The target is a quinone oxidoreductase-like protein from Bacillales. Its binding site is built mostly from loops and includes a glycine-rich stretch, a polar patch bearing arginines, and some nonpolar side chains.

Target sequence: MAGLTAWQALFTHGQLAKGEKVLIHAGAGGVGMFAIQFAKQAGAHVITTASERNHELLVSLGADQIIDYRTTRFEDVLSDVDVVFDTMGGDVQNNSFKVLKKYTGRIVSIVSNFDEELVKEYGVTAKNIWLEPDGQQLQEIADLLEQKKVRSVLDAEGKIVYLENIPDTANAFDKYKNI

Starting nanobody: EVQLVESGGGLVQAGDSLRLSCTASGRTLGDYAVAWFRQAPGKEREFVSVIIEEMDLTDYADSVRGRFSISADSAKNTVYLQMNSLKPEDTAVYYCAVGEMLGLEVLRKREMYSHWGQGTQVTVSS

Computed backbone of the complex, before any changes:
């Protein structure tokens, strides 16, 4: 689930390309950690938000820049971002418009709908997405894991922790137990 | 496997304070959303508060905002719920729950949480 969600957000919907700049919010979350690795494998410049405690881990996964939101507002230090992957909604989502390239920027959210006035003002592509089962994408992710190009960061018992159920409007995490 | 243990419940008088604790084994709580829910007799489990320590974010149900405070002690792998100015309607079993790091609005839903503690009883008499 986490891997497939990150894959669809970055590539299916965000159309992230080599050389582009991507901002992944909450990089230390389960979805975020896969997103960082996929973005790095695609040749993007990877920016994420996370606490200092997770800095070393996220660099090891491929993050090029890590912003601790407790000490630095990301909207004050970033510009010309091609893709934002929003897992947080609220003010984090709204402030993300300030860092996107106007007209060509893309923002993908798995948690909330967008403020239509912000979408119009910045002229960006904004998508709220639902996870869709896809066997070919799952096989591609499995191949990357097998080749050790991407790794699953597990809890202390070696298990991936994920949500069994999600409300109908935010259903990105349903149905996956073994990624 | 993660296990959550709540403690700190008890019988108190209206206007008193209590502090609940949720301690985890098997995972670092700071990397997840940690919430308190409560269930009064005959009612559905309802959201009380959530913390995402990694992002320095908290949220509260309207019924407890201003009276309850959620916090974390990462060194003890423990989340606290400080409950002030308790009312008889706060009487419930309080549950700690863990879910993935997501936006606060979706985290109000109990379905977003995969692991639950056993609960601790809070009884507020008038």
């Amino acid at each position: 689930m986490a891997g497939l969600t990150a894959w669809q957000a970055l590539f299916t919907h965000g159309q992230l390309a080599k050389g582009e700049k991507v901002l992944i919010h909450a990089g230390a979350g389960g979805v975020g950690m896969f997103a960082i690795q996929f973005a790095k494998q695609a040749g993007a410049h990877v920016i994420t938000t996370a606490s200092e405690r997770n800095h070393e881990l996220l660099v090891s996964l491929g993050a090029d820049q890590i912003i601790d939101y407790r000490t630095t507002r990301f909207e004050d230090v970033l510009s010309d971002v091609d893709v934002v992957f929003d897992t947080m909604g609220g003010d984090v989502q709204n402030n993300s418009f300030k860092v996107l390239k106007k007209y060509t920027g893309r923002i993908v959210s798995i948690v909330s709908n967008f403020d239509e006035e912000l979408v119009k003002e910045y002229g960006v592509t904004a998508k709220n997405i639902w996870l869709e089962p896809d066997g070919q994408q799952l096989q591609e992710i499995a191949d990357l894991l097998e080749q050790k190009k991407v790794r699953s960061v597990l809890d202390a018992e070696g298990k991936i922790v994920y949500l069994e159920n999600i409300p109908d409007t935010a259903n990105a995490f349903d149905k996956y137990k073994n990624i | 496997e993660v296990q959550l243990v709540e403690s700190g419940g008890g019988l108190v008088q209206a206007g008193d304070s209590l502090r609940l604790s949720c301690t985890a084994s098997g995972r670092t709580l700071g990397d997840y959303a940690v919430a308190w829910f409560r269930q009064a007799p005959g009612k559905e489990r309802e959201f009380v508060s959530v913390i995402i320590e990694e992002m320095d974010l908290t949220d509260y149900a309207d019924s407890v905002r201003g009276r309850f405070s959620i916090s974390a002690d990462s060194a003890k792998n423990t989340v606290y719920l400080q409950m002030n100015s308790l009312k008889p309607e706060d009487t419930a079993v309080y549950y700690c729950a863990v879910g993935e790091m997501l936006g606060l609005e979706v985290l109000r839903k109990r379905e977003m949480y995969s692991h639950w503690g056993q609960g601790t009883q809070v009884t507020v008499s008038s």

At the outset, binder Asp31 in CDR1 and Glu54 in CDR2 form salt bridges with target Arg53. In CDR3, binder Glu100 and Gly103 hydrogen-bond to the target backbone, while Leu102 and Val106 rest against target Val111. Every structure and binding outcome here is computed rather than measured. Each variant is made from the parent, the best design so far, and its substitutions are kept only if it becomes the new parent.

What happens when the starting design receives E54L and L102E?

Result: Computed binding drops sharply, and the variant cannot be placed reliably on the target. In the parent, Glu54 hydrogen-bonds to target Ser51 and Asn54 and pairs with Arg53, none of which a leucine side chain can do. Glu102 meanwhile brings a charge to the position facing target Val111. Either mismatch could account for the loss.

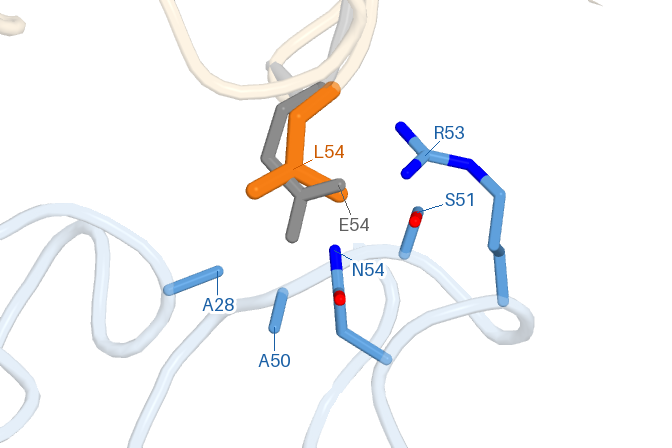
E54L overlaid on the parent's pose near target Ser51, Arg53 and Asn54, with the old side chain gray, the new one orange and target residues blue. Throughout, dashed lines are the polar contacts of just the one model drawn; some don't hold up in repeat predictions, and the text doesn't count them.

How does the complex respond to E54V with D56S, both in CDR2?

Result: The pair is predicted to destabilize it greatly, leaving no dependable binding geometry. Valine, like leucine, cannot supply the polar bonds of Glu54. Binder Asp56 only grazes target Arg70 in this parent, so position 54 is the likelier cause, though the two are not separated.

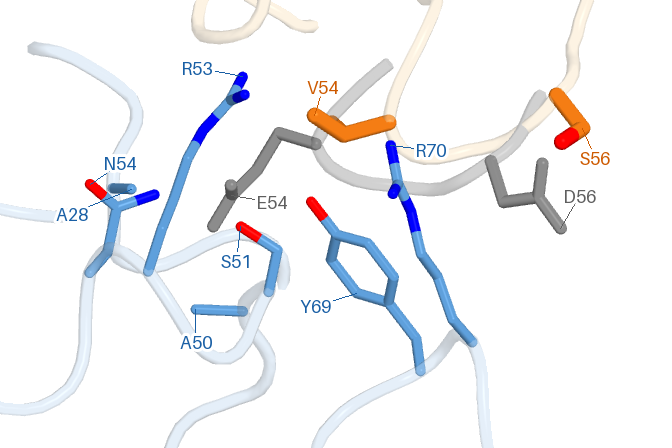
E54V and D56S beside target Ser51, Arg53, Asn54 and Arg70.

What do D56E and G103R do together?

Result: They are predicted to impair binding severely, and the nanobody's placement becomes uncertain. D56E keeps its charge and adds a little length. G103R is more drastic: the parent's glycine bonds backbone to backbone with target Thr87, an approach that may leave too little room for arginine.

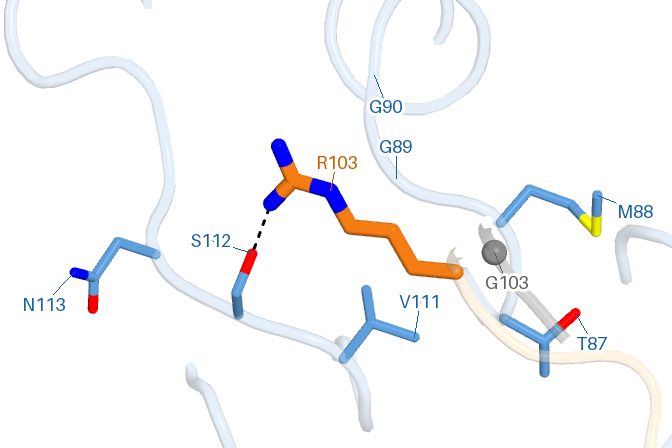
G103R near target Thr87, Met88 and Val111.

What follows from D31N in CDR1 and E53D in CDR2?

Result: Computed binding goes up, and this variant becomes the parent. Binder Asn31 gives up the salt bridge to target Arg53 but keeps the hydrogen bond to target Asn54. The nanobody shifts, and its Asp53 now pairs with target Arg53, whereas Glu53 only brushed target Arg70. The arginine may be better served from CDR2, but the gain belongs to the two substitutions jointly.

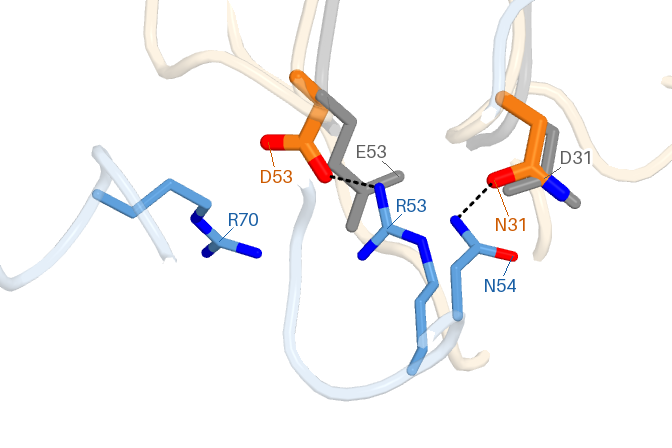
D31N and E53D with target Arg53, Asn54 and Arg70.

How does this parent fare with M101F and E105M in CDR3?

Result: The complex is predicted to be much less stable, with no trustworthy pose. Binder Met101 lies against target Gly29, while Glu105 has no lasting contact. A rigid aromatic ring may fit the glycine-rich loop less well than flexible methionine, although removing the charge at 105 could also matter.

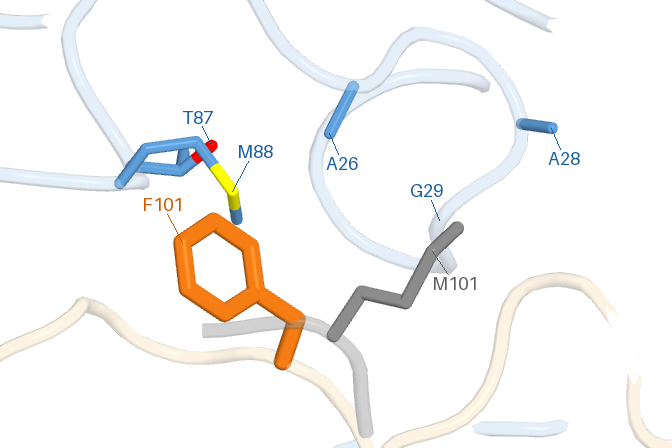
M101F overlaid on the parent's pose near target Ala26, Ala28 and Gly29.

What is the effect of L102G with V106Q?

Result: Computed binding goes down. Both original side chains pack against target Val111; afterward, Gly102 only skims target Thr87 and Met88, and Gln106 scarcely reaches Val111. The pose moves, and binder Gly103 loses its backbone bond to target Thr87. A new salt bridge from binder Asp53 to target Arg70 apparently does not compensate.

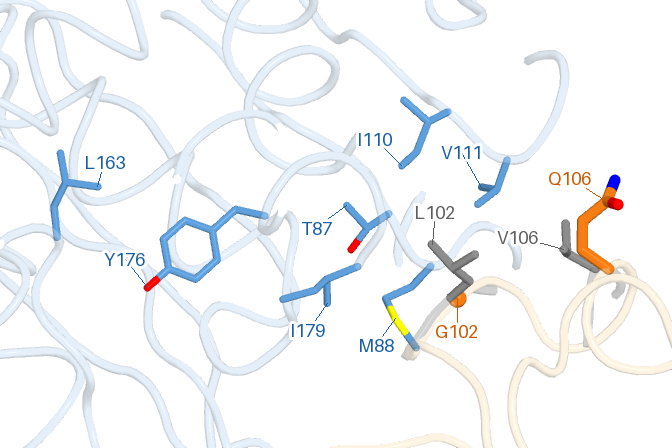
L102G and V106Q near target Thr87, Met88 and Val111.

What if the substitutions are D53K and L102P?

Result: They are predicted to destabilize the complex strongly, and no clear docking emerges. Lysine puts a positive charge where binder Asp53 paired with target Arg53, which suggests repulsion. Proline replaces the leucine that meets target Val111 and may also distort CDR3.

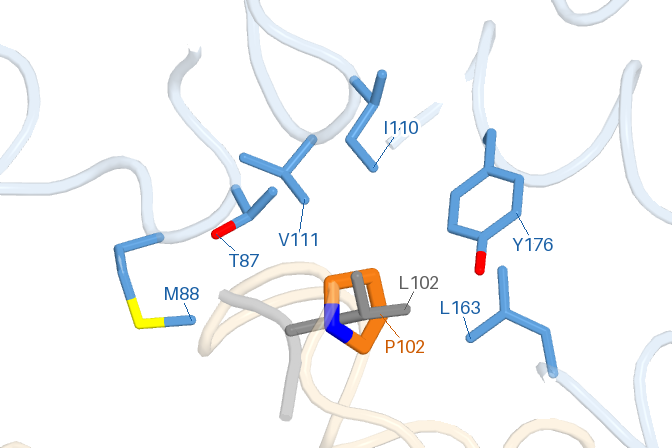
L102P overlaid on the parent's pose near target Ile110 and Val111.

How do G30S in CDR1 and E100D in CDR3 affect binding?

Result: They are predicted to improve it, and both are carried forward. Binder Glu100 hydrogen-bonded to the backbone of target Gly30; the shorter Asp100 bonds to the backbones of both Gly30 and Val31 and nestles against Gly30. Backbone amides at the start of a helix often suit a carboxylate, which may explain the fit. Binder Ser30 loses the glycine's backbone bond to target Arg53, but in the shifted pose binder Glu54 gains packing and a hydrogen bond with target Tyr69. Neither substitution is tested alone.

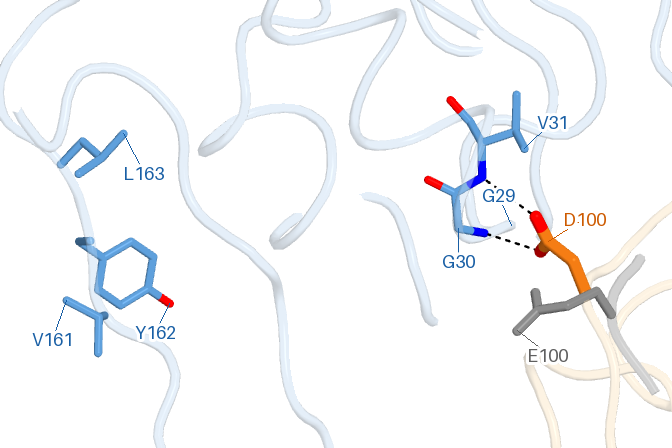
E100D beside target Gly29, Gly30 and Val31.

What comes of placing asparagine at two positions, D56N and G103N?

Result: Computed binding falls steeply. In this parent Asp56 forms a salt bridge with target Arg70, which neutral Asn56 hardly contacts. Binder Asn103 keeps the backbone bond to target Thr87, adds a hydrogen bond to the Met88 backbone, and presses against Met88 and Val111. The lost charge pair, or strain from replacing glycine, may outweigh these additions.

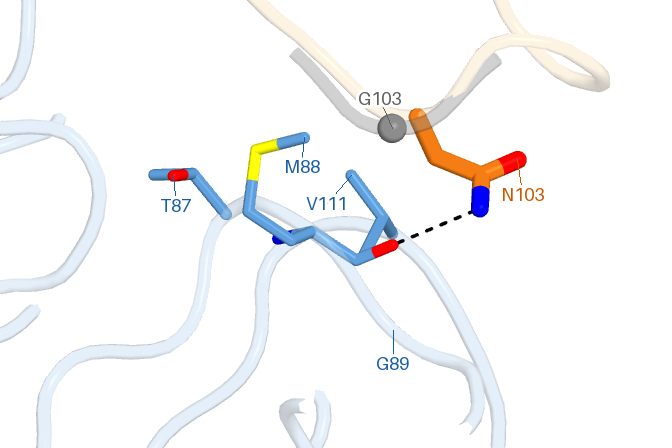
G103N with target Thr87, Met88 and Val111.

What do S30Y and Y32A do in CDR1?

Result: They are predicted to stabilize the complex, giving a new parent. Where Ser30 made only glancing contact, Tyr30 lies against target Arg53 and hydrogen-bonds to target Ser51. Binder position 32 has no steady contact before or after. Binder Asn31 gains a hydrogen bond to the backbone of target Ala28, and framework Ser74 gains one to target Arg53, while binder Asp53 and Glu54 lose their salt bridges to that arginine. Aromatic packing and hydrogen bonds seem able to replace charge pairing here, though Ala32 may help indirectly.

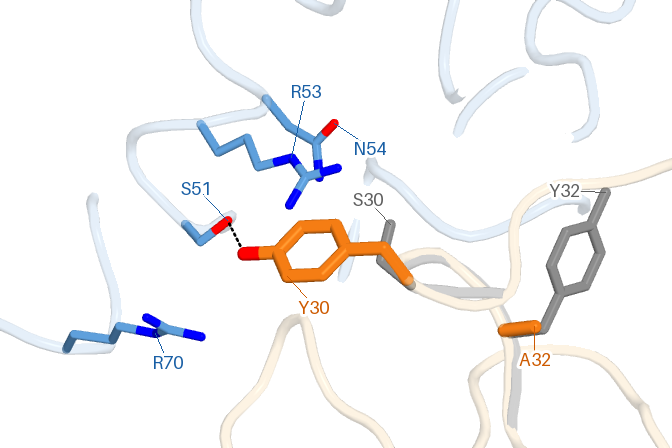
S30Y and Y32A near target Ser51 and Arg53, with the old binder overlaid on the new pose.

How does the design respond to R27S with L102D?

Result: The pair is predicted to impair binding greatly. Binder position 27 makes no stable contact in either form. Asp102 gives up leucine's packing against target Val111 and only grazes target Thr87 and Ile110. The pose shifts, and binder Glu54 loses its backbone bond to target Arg70. As with earlier substitutions at 102, losing a sizable nonpolar side chain is a plausible cause.

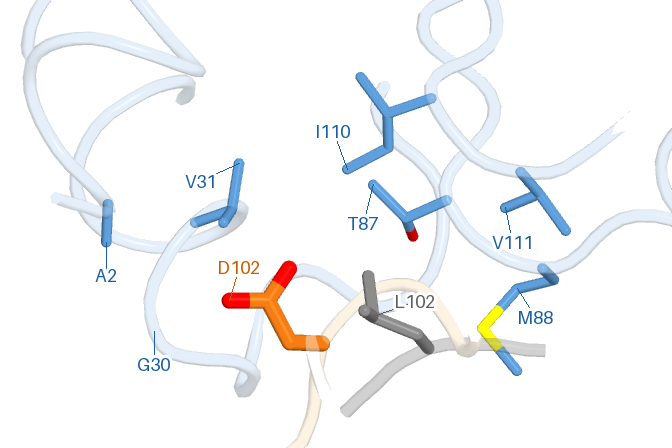
L102D near target Thr87, Ile110 and Val111.

What about R27K with E54W?

Result: Computed binding goes far down, with no convincing placement. R27K is conservative and alters a residue without steady contacts. Binder Glu54, however, hydrogen-bonds to target Ser51, Asn54 and Tyr69, and bulky tryptophan probably cannot fit that space or reproduce those bonds.

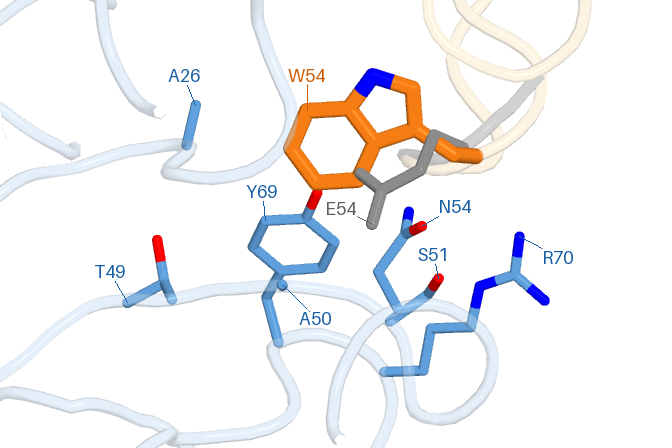
E54W overlaid on the parent's pose near target Ser51, Asn54 and Tyr69.

What happens with D100E and G103S?

Result: They are predicted to destabilize the complex markedly. Binder Glu100 keeps the bond to the target Gly30 backbone but loses the one to Val31, along with the packing against Gly30. Binder Met101 also loses contact with target Ala28. Ser103 retains the backbone bond to target Thr87 and adds packing against Met88 and Val111. The longer acid seems a poorer fit, though serine may share the blame.

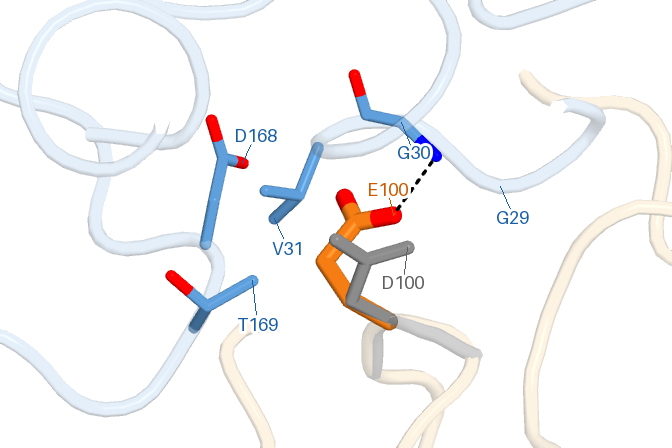
D100E near target Gly30 and Val31, with the old binder overlaid on the new pose.

How do two glycine substitutions, G26R and G103A, fare?

Result: Computed binding decreases. Binder Arg26 only brushes target Leu154, Asp155 and Ala156, much as glycine brushed Ala156. Ala103 keeps the backbone bond to target Thr87 and adds packing against Met88 and Val111, and binder Leu102 gains contact with Thr87. The contacts do not explain the decline; either loop may depend on glycine's conformational freedom.

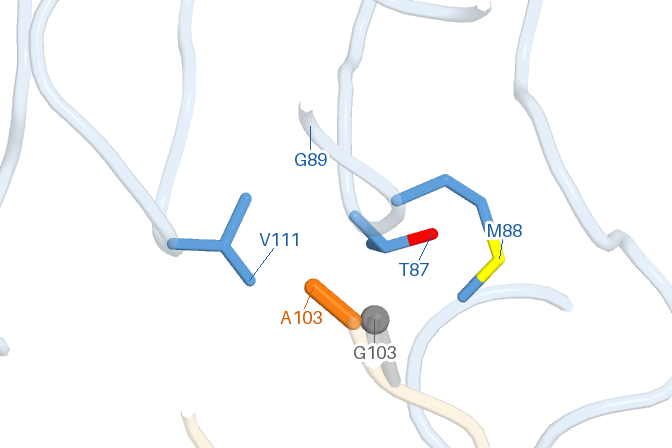
G103A with target Thr87, Met88 and Val111.

What is the outcome of D100N with S114L?

Result: The pair is predicted to impair binding heavily. Asn100 is nearly the size of aspartate, yet it loses the hydrogen bonds to the backbones of target Gly30 and Val31, and the pose shifts. Binder position 114 has no persistent contact either way, which suggests that the charge at 100 matters.

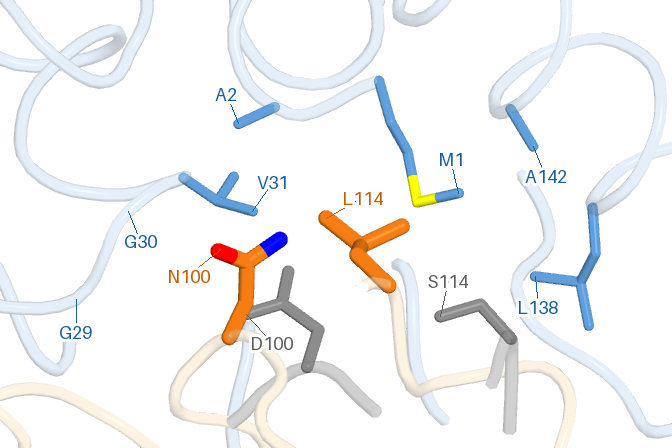
D100N and S114L, with target Ala2, Gly30 and Val31 among the residues drawn.

The best design carries G30Y (by way of serine), D31N, Y32A, E53D and E100D. It has a confidently modelled interface and is predicted to bind far better than the start.

Final nanobody: EVQLVESGGGLVQAGDSLRLSCTASGRTLYNAAVAWFRQAPGKEREFVSVIIDEMDLTDYADSVRGRFSISADSAKNTVYLQMNSLKPEDTAVYYCAVGDMLGLEVLRKREMYSHWGQGTQVTVSS

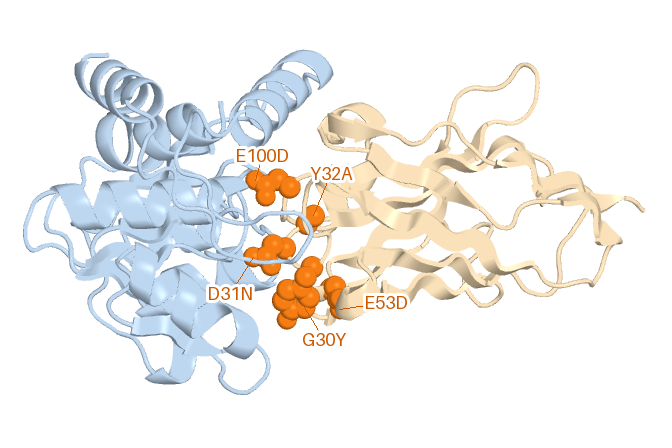
The final complex, with the target pale blue, the binder pale orange and side chains that differ from the start as orange spheres.

Although every substitution is tested in a pair, the predictions favor a consistent pattern. In CDR3, they favor a short acid at 100 against the backbone of target Gly30 and Val31, flexible Met101 beside target Ala28 and Gly29, nonpolar Leu102 and Val106 on target Val111, and glycine at 103 next to target Thr87. In CDR2, they favor Glu54 bonding to target Ser51, Asn54 and Tyr69, with aspartates at 53 and 56 near the target's arginines; Met55, never varied, packs against target Ala26, Tyr69 and Met88. In CDR1, they favor Tyr30 on target Arg53, accompanied by Ala32, and Asn31 bonding to target Ala28 and Asn54. They argue against hydrophobic residues at binder position 54, a longer or neutral residue at 100, an acid, glycine or proline at 102, and a side chain at 103, even one that adds contacts.